Designing a nanobody against ribosomal protein L14e

How does a binder take hold of a surface where oily side chains, hydroxyl groups and charges of both signs lie side by side? Covering the oily groups is favorable, but every polar group stripped of its water needs a new partner. That is the problem posed by this site on 50S ribosomal protein L14e, made largely of a loop and a neighboring helical stretch.

The target sequence is: MLEPGRVVLKIAGREAGKYAVIVDTVKDNFVLITGPKSITGVKRRKCNIDHIEPTEHKFDVKQDVDDSSLENIWKSSGLIEKLEIKVPIKREFKKKEPVEKKKK

The starting nanobody is: EVQLVESGGGLVQPGGSLTLSCAASGFPFEYATMAWYRQAPGKKRELVAGINYYGSTEYMDSVKGRFTISRDNAKNSVYLQMNSLRAEDTAVYYCARIFAGGSPGTGTPDSWGQGTLVTVSS

Predicted structure:
Amino acid sequence: MLEPGRVVLKIAGREAGKYAVIVDTVKDNFVLITGPKSITGVKRRKCNIDHIEPTEHKFDVKQDVDDSSLENIWKSSGLIEKLEIKVPIKREFKKKEPVEKKKK
Amino acid sequence: EVQLVESGGGLVQPGGSLTLSCAASGFPFEYATMAWYRQAPGKKRELVAGINYYGSTEYMDSVKGRFTISRDNAKNSVYLQMNSLRAEDTAVYYCARIFAGGSPGTGTPDSWGQGTLVTVSS
Repeated sequence: MLEPGRVVLKIAGREAGKYAVIVDTVKDNFVLITGPKSITGVKRRKCNIDHIEPTEHKFDVKQDVDDSSLENIWKSSGLIEKLEIKVPIKREFKKKEPVEKKKK
Repeated sequence: EVQLVESGGGLVQPGGSLTLSCAASGFPFEYATMAWYRQAPGKKRELVAGINYYGSTEYMDSVKGRFTISRDNAKNSVYLQMNSLRAEDTAVYYCARIFAGGSPGTGTPDSWGQGTLVTVSS
């Protein structure tokens, strides 16, 4: 149940209410999770199993799946919409109105 | 919109071969789990073969060694090579995407093509 690819809900801490994916098991009641941040807002980190609740959903992934691959798996899955995940807006340091200043 | 379009079905003699193709659009195909299902008249639709995003495959027992699923991500396509065909392989074959990136054996299809008929008859 708590296995790589399992979609979980964080139930404690400041990330409570956010979804994440288990990517590895760790000893002593910890798992390695990621949202990834770009999809769910949860950074890749160790997490105590008492702070998560597994969902019925599991991605079919390699062990050691990276955040970039998981981002695309989420986008191809239909699950973002079903779970009503609000994808975080990335802050860009580029201007919204790209006025081409000239030159050189 | 997700679209799956099968082709390659037809009439073939027992022992013959066919290649089915499925062209996909409307989603990031490279990261999807894809599968072929079939449905014979009066029977339930059943999984034939599936392939996940990194190329791991599953087959129903009766087709192992005869059918090969493959994908070409550059063409957004999945294929089913069917060899040593038998009368019991007669069915409409459907291309499907598996919901939530699940495995073909445990996941639920969320999108289907229109189907392509394969008839194996002498």

All structures here are computed, and every verdict on binding comes from a predicted score for the interface, with nothing measured. Residues are numbered sequentially along each chain, without an antibody numbering scheme.

In the starting model, the binder's first recognition loop, CDR1, sets P28 and Y31 against the target helix that includes S69 to S76. In CDR2, N52, Y53 and Y54 cover target D60 to K62, while CDR3 spans both loop and helix. Every mutation is in the binder, and each trial builds on the best design so far.

Trial 1 combines Y31N in CDR1 with A100N in CDR3, and it scores far below the starting design. Y31 ordinarily lies against target S69, N72 and I73, while A100 shares a backbone hydrogen bond with target S77. The variant has no reliable placement on the target, so we cannot tell whether the lost ring or the larger residue at 100 matters more. Neither is kept.

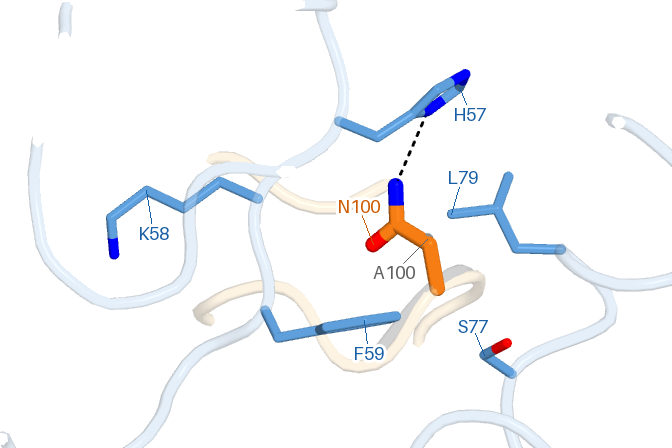
A100N is shown near target F59, S77 and L79, with the old side chain gray, the new one orange and target residues blue. Dashes in these pictures mark polar contacts in a single prediction; only those that persist from model to model count as bonds in the text.

Trial 2 makes A100G and G101N in CDR3, and the result scores above the starting design. Both backbone hydrogen bonds survive, from 100 to target S77 and from 101 to target D60. The new asparagine also rests against target F59, I73 and S77, and hydrogen-bonds to S76 and the backbone of I73. A small amide plausibly suits this partly oily, partly polar spot, though the glycine may share the credit. Both mutations are carried forward.

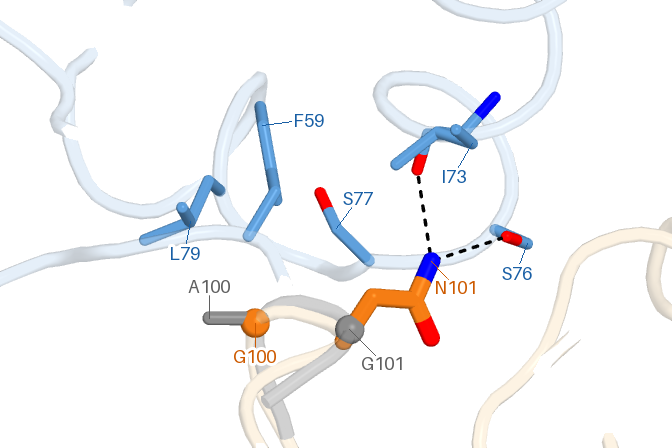
G101N and A100G are shown with target F59, I73, S76 and S77.

In trial 3, F99A scores below the best design so far. The CDR3 phenylalanine covers target G78, L79 and K82, whereas alanine makes no lasting contact. With only one change, the loss can be assigned to the ring, which probably shields the leucine and the hydrocarbon stem of the lysine from water. F99 stays.

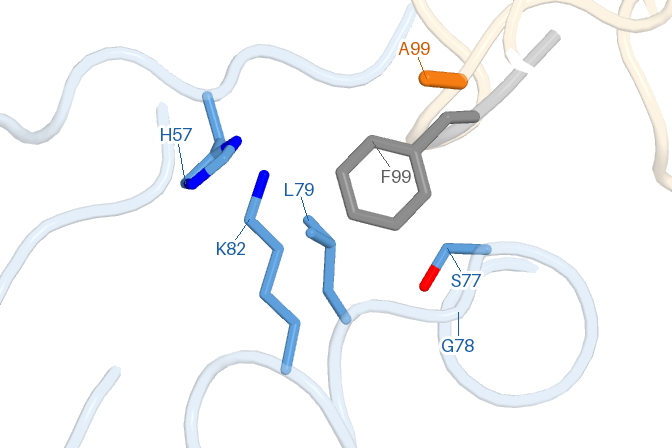
F99A is shown beside target G78, L79 and K82.

Trial 4 pairs Y54E with G100S and scores below the best design so far. Before the change, Y54 in CDR2 leans on target V61 and K62, and G100 bonds to the backbone of target S77. Afterward, the docking is too uncertain to read. Glutamate gives up an aromatic face and may be repelled by target D60, while serine may crowd the backbone contact, but these are inferences.

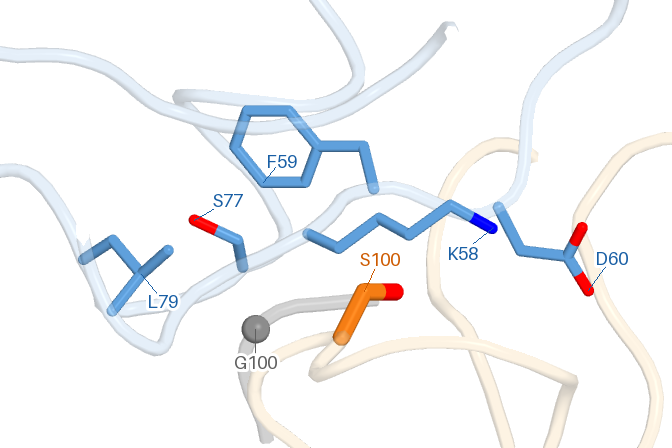
G100S is shown with target F59, S77 and L79.

Trial 5 is Y31S alone, which scores below the best design so far. Serine still touches target N72 and I73 and makes hydrogen bonds to S76 and the backbone of N72, while binder F99 gains contact with target S77. Only the reach to target S69 is gone. The extra hydrogen bonds apparently fail to repay the loss of a broad ring on the helix, so tyrosine remains.

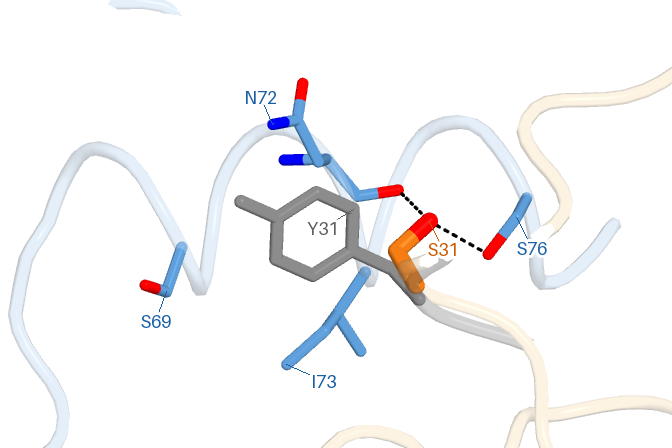
Y31S is shown against target S69, N72, I73 and S76.

With F99R and D110Y, both in CDR3, trial 6 scores below the best design so far. Arginine gives up the ring's packing and brings a positive charge close to target K82. Position 110 stays peripheral, grazing target S77 as aspartate and G78 as tyrosine. Lost packing and repulsion at 99 seem the likelier cause, although the mutations are not separated.

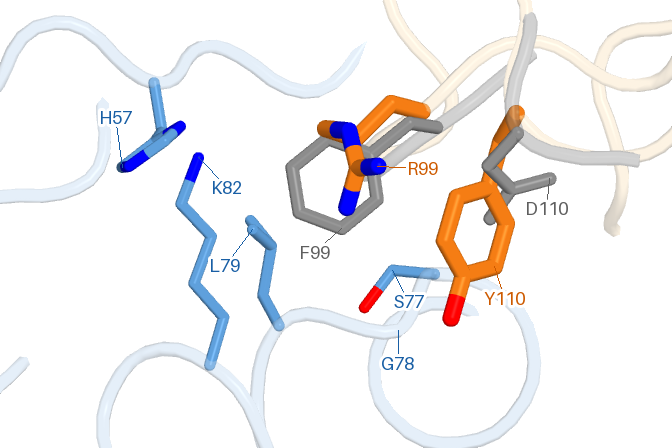
F99R and D110Y are shown with target S77, G78, L79 and K82.

Trial 7 introduces Y31V and S103K, and it too scores below the best design so far. Valine keeps contact with target N72 and I73 but, like serine, misses S69. In CDR3, lysine at 103 lies against target D60 as its predecessor does, with no salt bridge seen. Placing opposite charges side by side does not ensure that they pair.

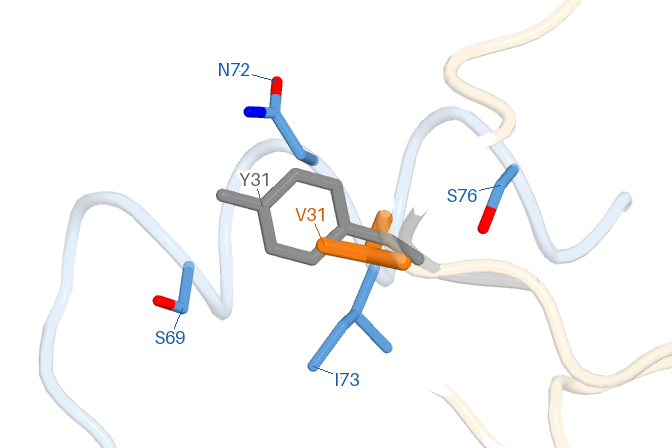
Y31V is shown beside target S69, N72 and I73.

Trial 8 puts N101R and G102I into CDR3, and the design scores far below the best so far. N101 normally nestles between the target's loop and helix, while G102 just brushes target K58 and D60. No dependable complex emerges for the variant. Arginine may be too long for that space, or branched isoleucine may restrict a bend that glycine allows.

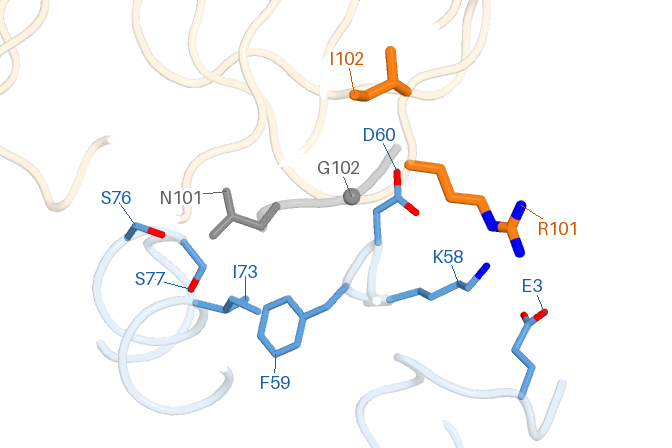
N101R and G102I are overlaid on the earlier design's pose, near target K58, F59, D60 and I73.

Y31T and G102F make up trial 9, which scores far below the best design so far. The pair removes the tyrosine from the target helix and puts a rigid ring where glycine skims the target loop. The model cannot settle on a placement, so there are no new contacts to explain the size of the drop.

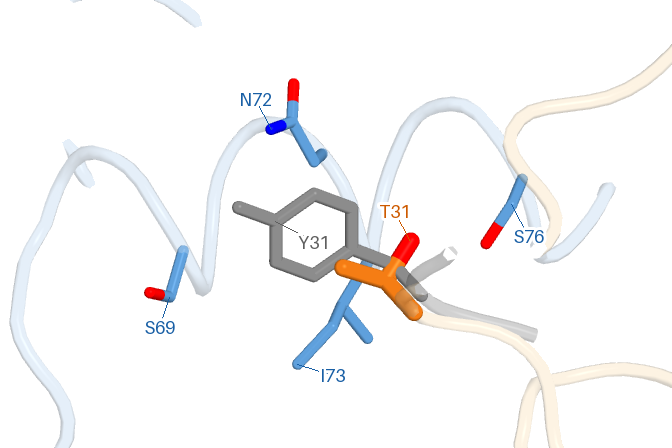
Y31T is shown with target S69, N72, I73 and S76.

Trial 10 makes the single mutation G100K and scores far below the best design so far. Glycine meets target S77 backbone to backbone, and with lysine there is no trustworthy bound arrangement. Alanine and glycine both support that bond, whereas the variants carrying asparagine, serine or lysine all lack a clear pose. Only lysine is tested alone, but the pattern suggests that this close approach leaves little room for a side chain.

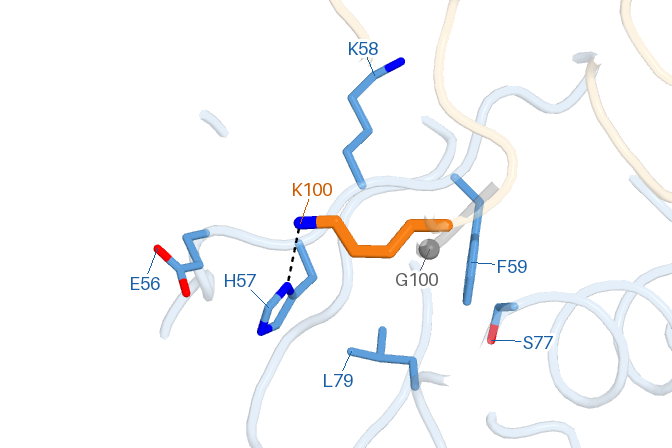
G100K is shown among target H57, K58, F59, S77 and L79.

In trial 11, Y54R and R97F together score far below the best design so far. Y54 contacts target V61 and K62, and R97 in CDR3 donates a hydrogen bond to the backbone of target S76. A phenylalanine side chain cannot make that bond, and arginine at 54 might be repelled by K62. Since the variant's position is uncertain, either explanation remains open.

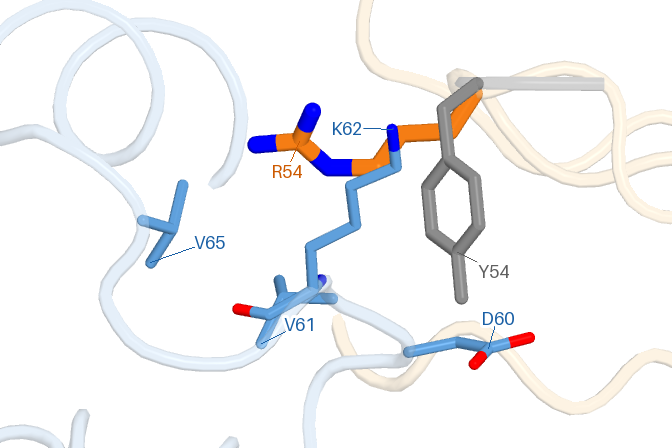
Y54R is laid onto the earlier design's pose, beside target D60, V61, K62 and V65.

Trial 12 combines F99I with N101A and scores about level with the best design so far. Isoleucine keeps target L79 and K82 covered but loses G78. Alanine retains the backbone bond to target D60 and sheds the asparagine's other contacts, while binder P28 gains a backbone hydrogen bond to target S76. So another large hydrophobic residue seems workable at 99, and the amide at 101 appears dispensable in this combination. The pair is not adopted.

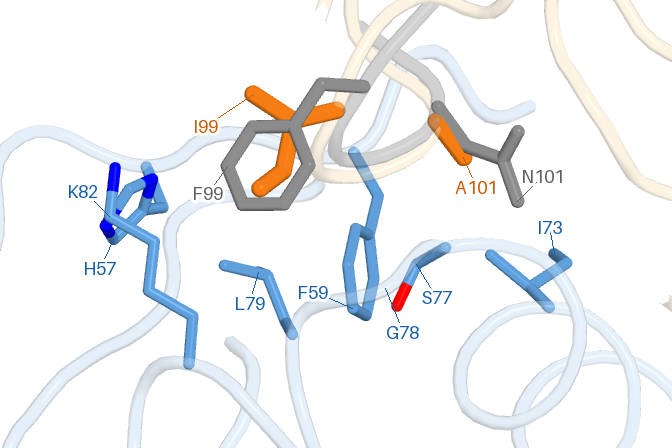
N101A and F99I are shown with target F59, I73, L79 and K82.

Trial 13, A32Y in CDR1, scores below the best design so far. Alanine hardly reaches target S76, whereas tyrosine presses against it and hydrogen-bonds to its backbone. However, binder P28 loses contact with S76, and binder Y31 with target I73. The larger residue seems to win its place at its neighbors' expense.

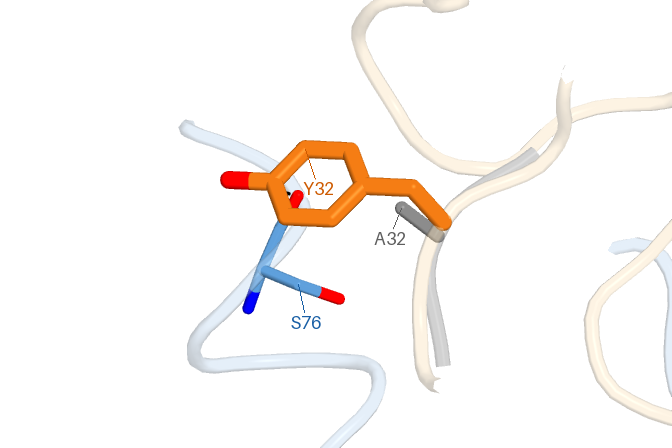
A32Y is shown next to target S76.

Trial 14 joins F99R to G102Y, and the outcome is a score far below the best design so far. The packing of F99 on target G78, L79 and K82 and the light touch of G102 on the target loop give way to a complex that cannot be placed reliably. Arginine may again be repelled by K82, and the steeper fall than in trial 6 hints that a ring at 102 adds its own cost.

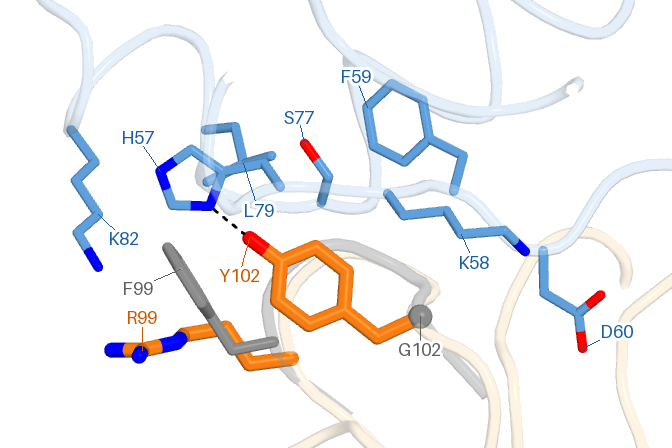
F99R and G102Y are shown with target K58, D60, L79 and K82.

For trial 15 the mutations are P28Y and N101M, and the design scores below the best so far. Proline in CDR1 touches target K75 and S76, but tyrosine touches only K75. Methionine fits against target F59, I73, S76 and S77 and keeps the backbone bond to D60, without the amide's hydrogen bonds. Those bonds also vanish in trial 12 at no evident net cost, so methionine's bulk or the change at 28 could be responsible.

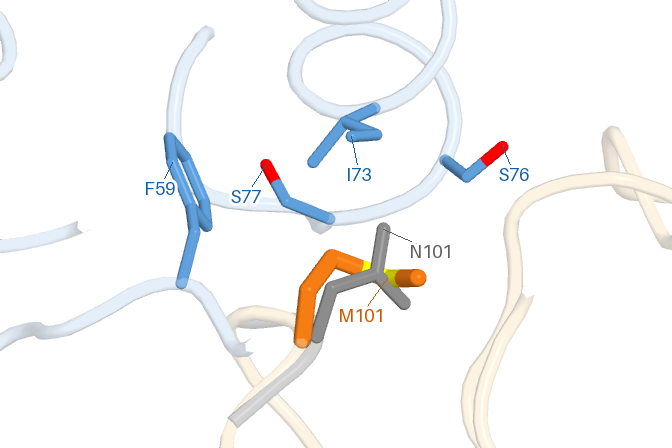
N101M is shown among target F59, I73, S76 and S77.

Trial 17 is preceded by trial 16, Y31Q with Y54R, which scores far below the best design so far. One tyrosine normally covers target S69, N72 and I73, and the other V61 and K62. With flexible polar side chains in their place, no convincing complex is predicted. Losing aromatic packing in CDR1 and CDR2 together is a plausible reason.

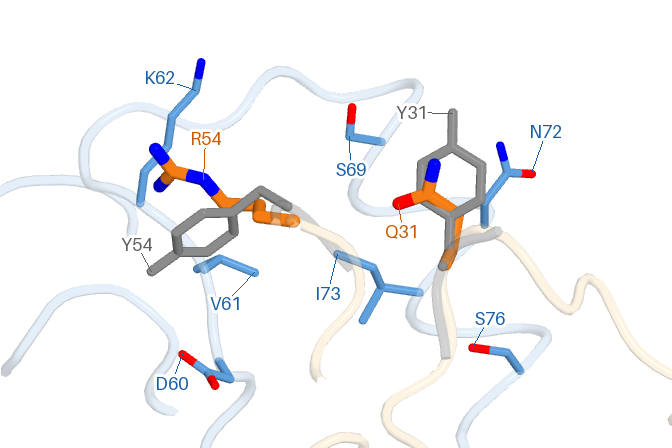
Y31Q and Y54R are shown with target V61, K62, S69, N72 and I73.

Trial 17 puts G102R and G105R into CDR3, and the design scores far above the best so far. Where glycine only brushes target K58 and D60, R102 hydrogen-bonds to the backbone of target E56, despite coming near the positive charge of target R6. Position 105 has no persistent contact before or after. Elsewhere, binder Y31 gains a backbone hydrogen bond to target S76, and binder Y54 a hydrogen bond to target D60.

Arginine's flexible stem and polar tip may suit position 102 better than the isoleucine and rings tried there. Each comes with a second mutation, though, and R105 could influence the loop's shape, so the contacts only partly explain this large gain. Both arginines are carried forward.

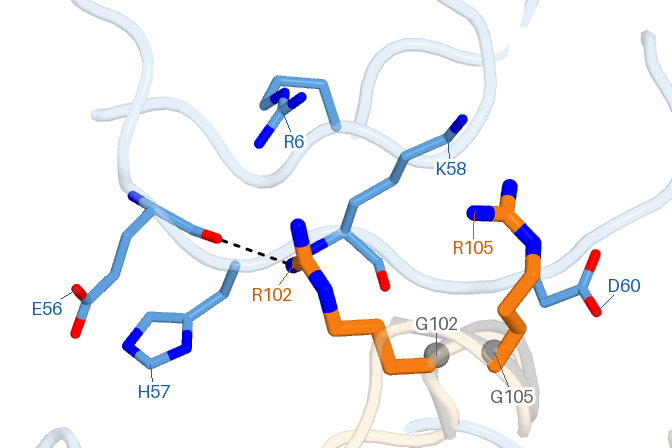
G102R and G105R are shown with target R6, E56, K58 and D60.

Trial 18, A32Q in CDR1, scores above the best design so far and is kept. Glutamine, like alanine, only grazes target S76. Binder P28 loses contact with target K75, binder Y31 loses its backbone bond to target S76, and binder Y53 loses a bond to the backbone of target K62. Binder E58 also comes near the like charge of target D60. These contacts do not explain the improvement.

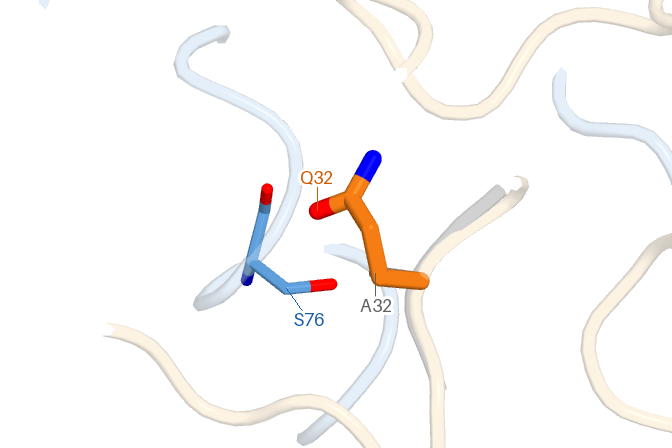
A32Q is shown next to target S76.

The best design overall carries A32Q, A100G, G101N, G102R and G105R. It scores far above the start, and its interface is predicted with confidence.

Its sequence is: EVQLVESGGGLVQPGGSLTLSCAASGFPFEYQTMAWYRQAPGKKRELVAGINYYGSTEYMDSVKGRFTISRDNAKNSVYLQMNSLRAEDTAVYYCARIFGNRSPRTGTPDSWGQGTLVTVSS

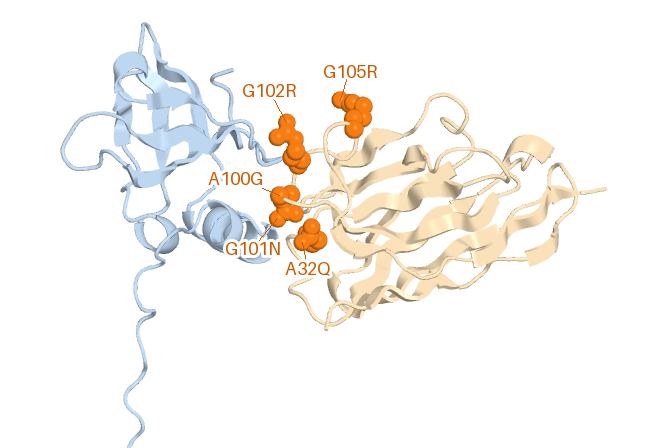
The whole final complex is shown with the target pale blue, the binder pale orange and side chains that differ from the start as orange spheres.

What, then, does this target want from a binder? The predictions favor broad side chains over its nonpolar patches: tyrosine at 31 on target S69, N72 and I73, tyrosines at 53 and 54 around target V61, and a large hydrophobic residue at 99 on target L79 and K82. Binder N52 and S103 attend to target D60, although the roles of N52 and Y53 rest on modelled contacts alone.

In CDR3, they favor a very small residue at 100 and a compact one at 101, with backbone hydrogen bonds to target S77 and D60. They also favor arginines at 102 and 105, taken as a pair, and, back in CDR1, glutamine at 32. They weigh against shrinking 31, stripping the bulk from 99, and placing lysine at 100 or tyrosine at 32. On the less certain evidence of paired mutations, they also disfavor charge at 54 or 99 and branched or aromatic residues at 102. Throughout, an added hydrogen bond is no guarantee of stronger predicted binding when existing packing is given up for it.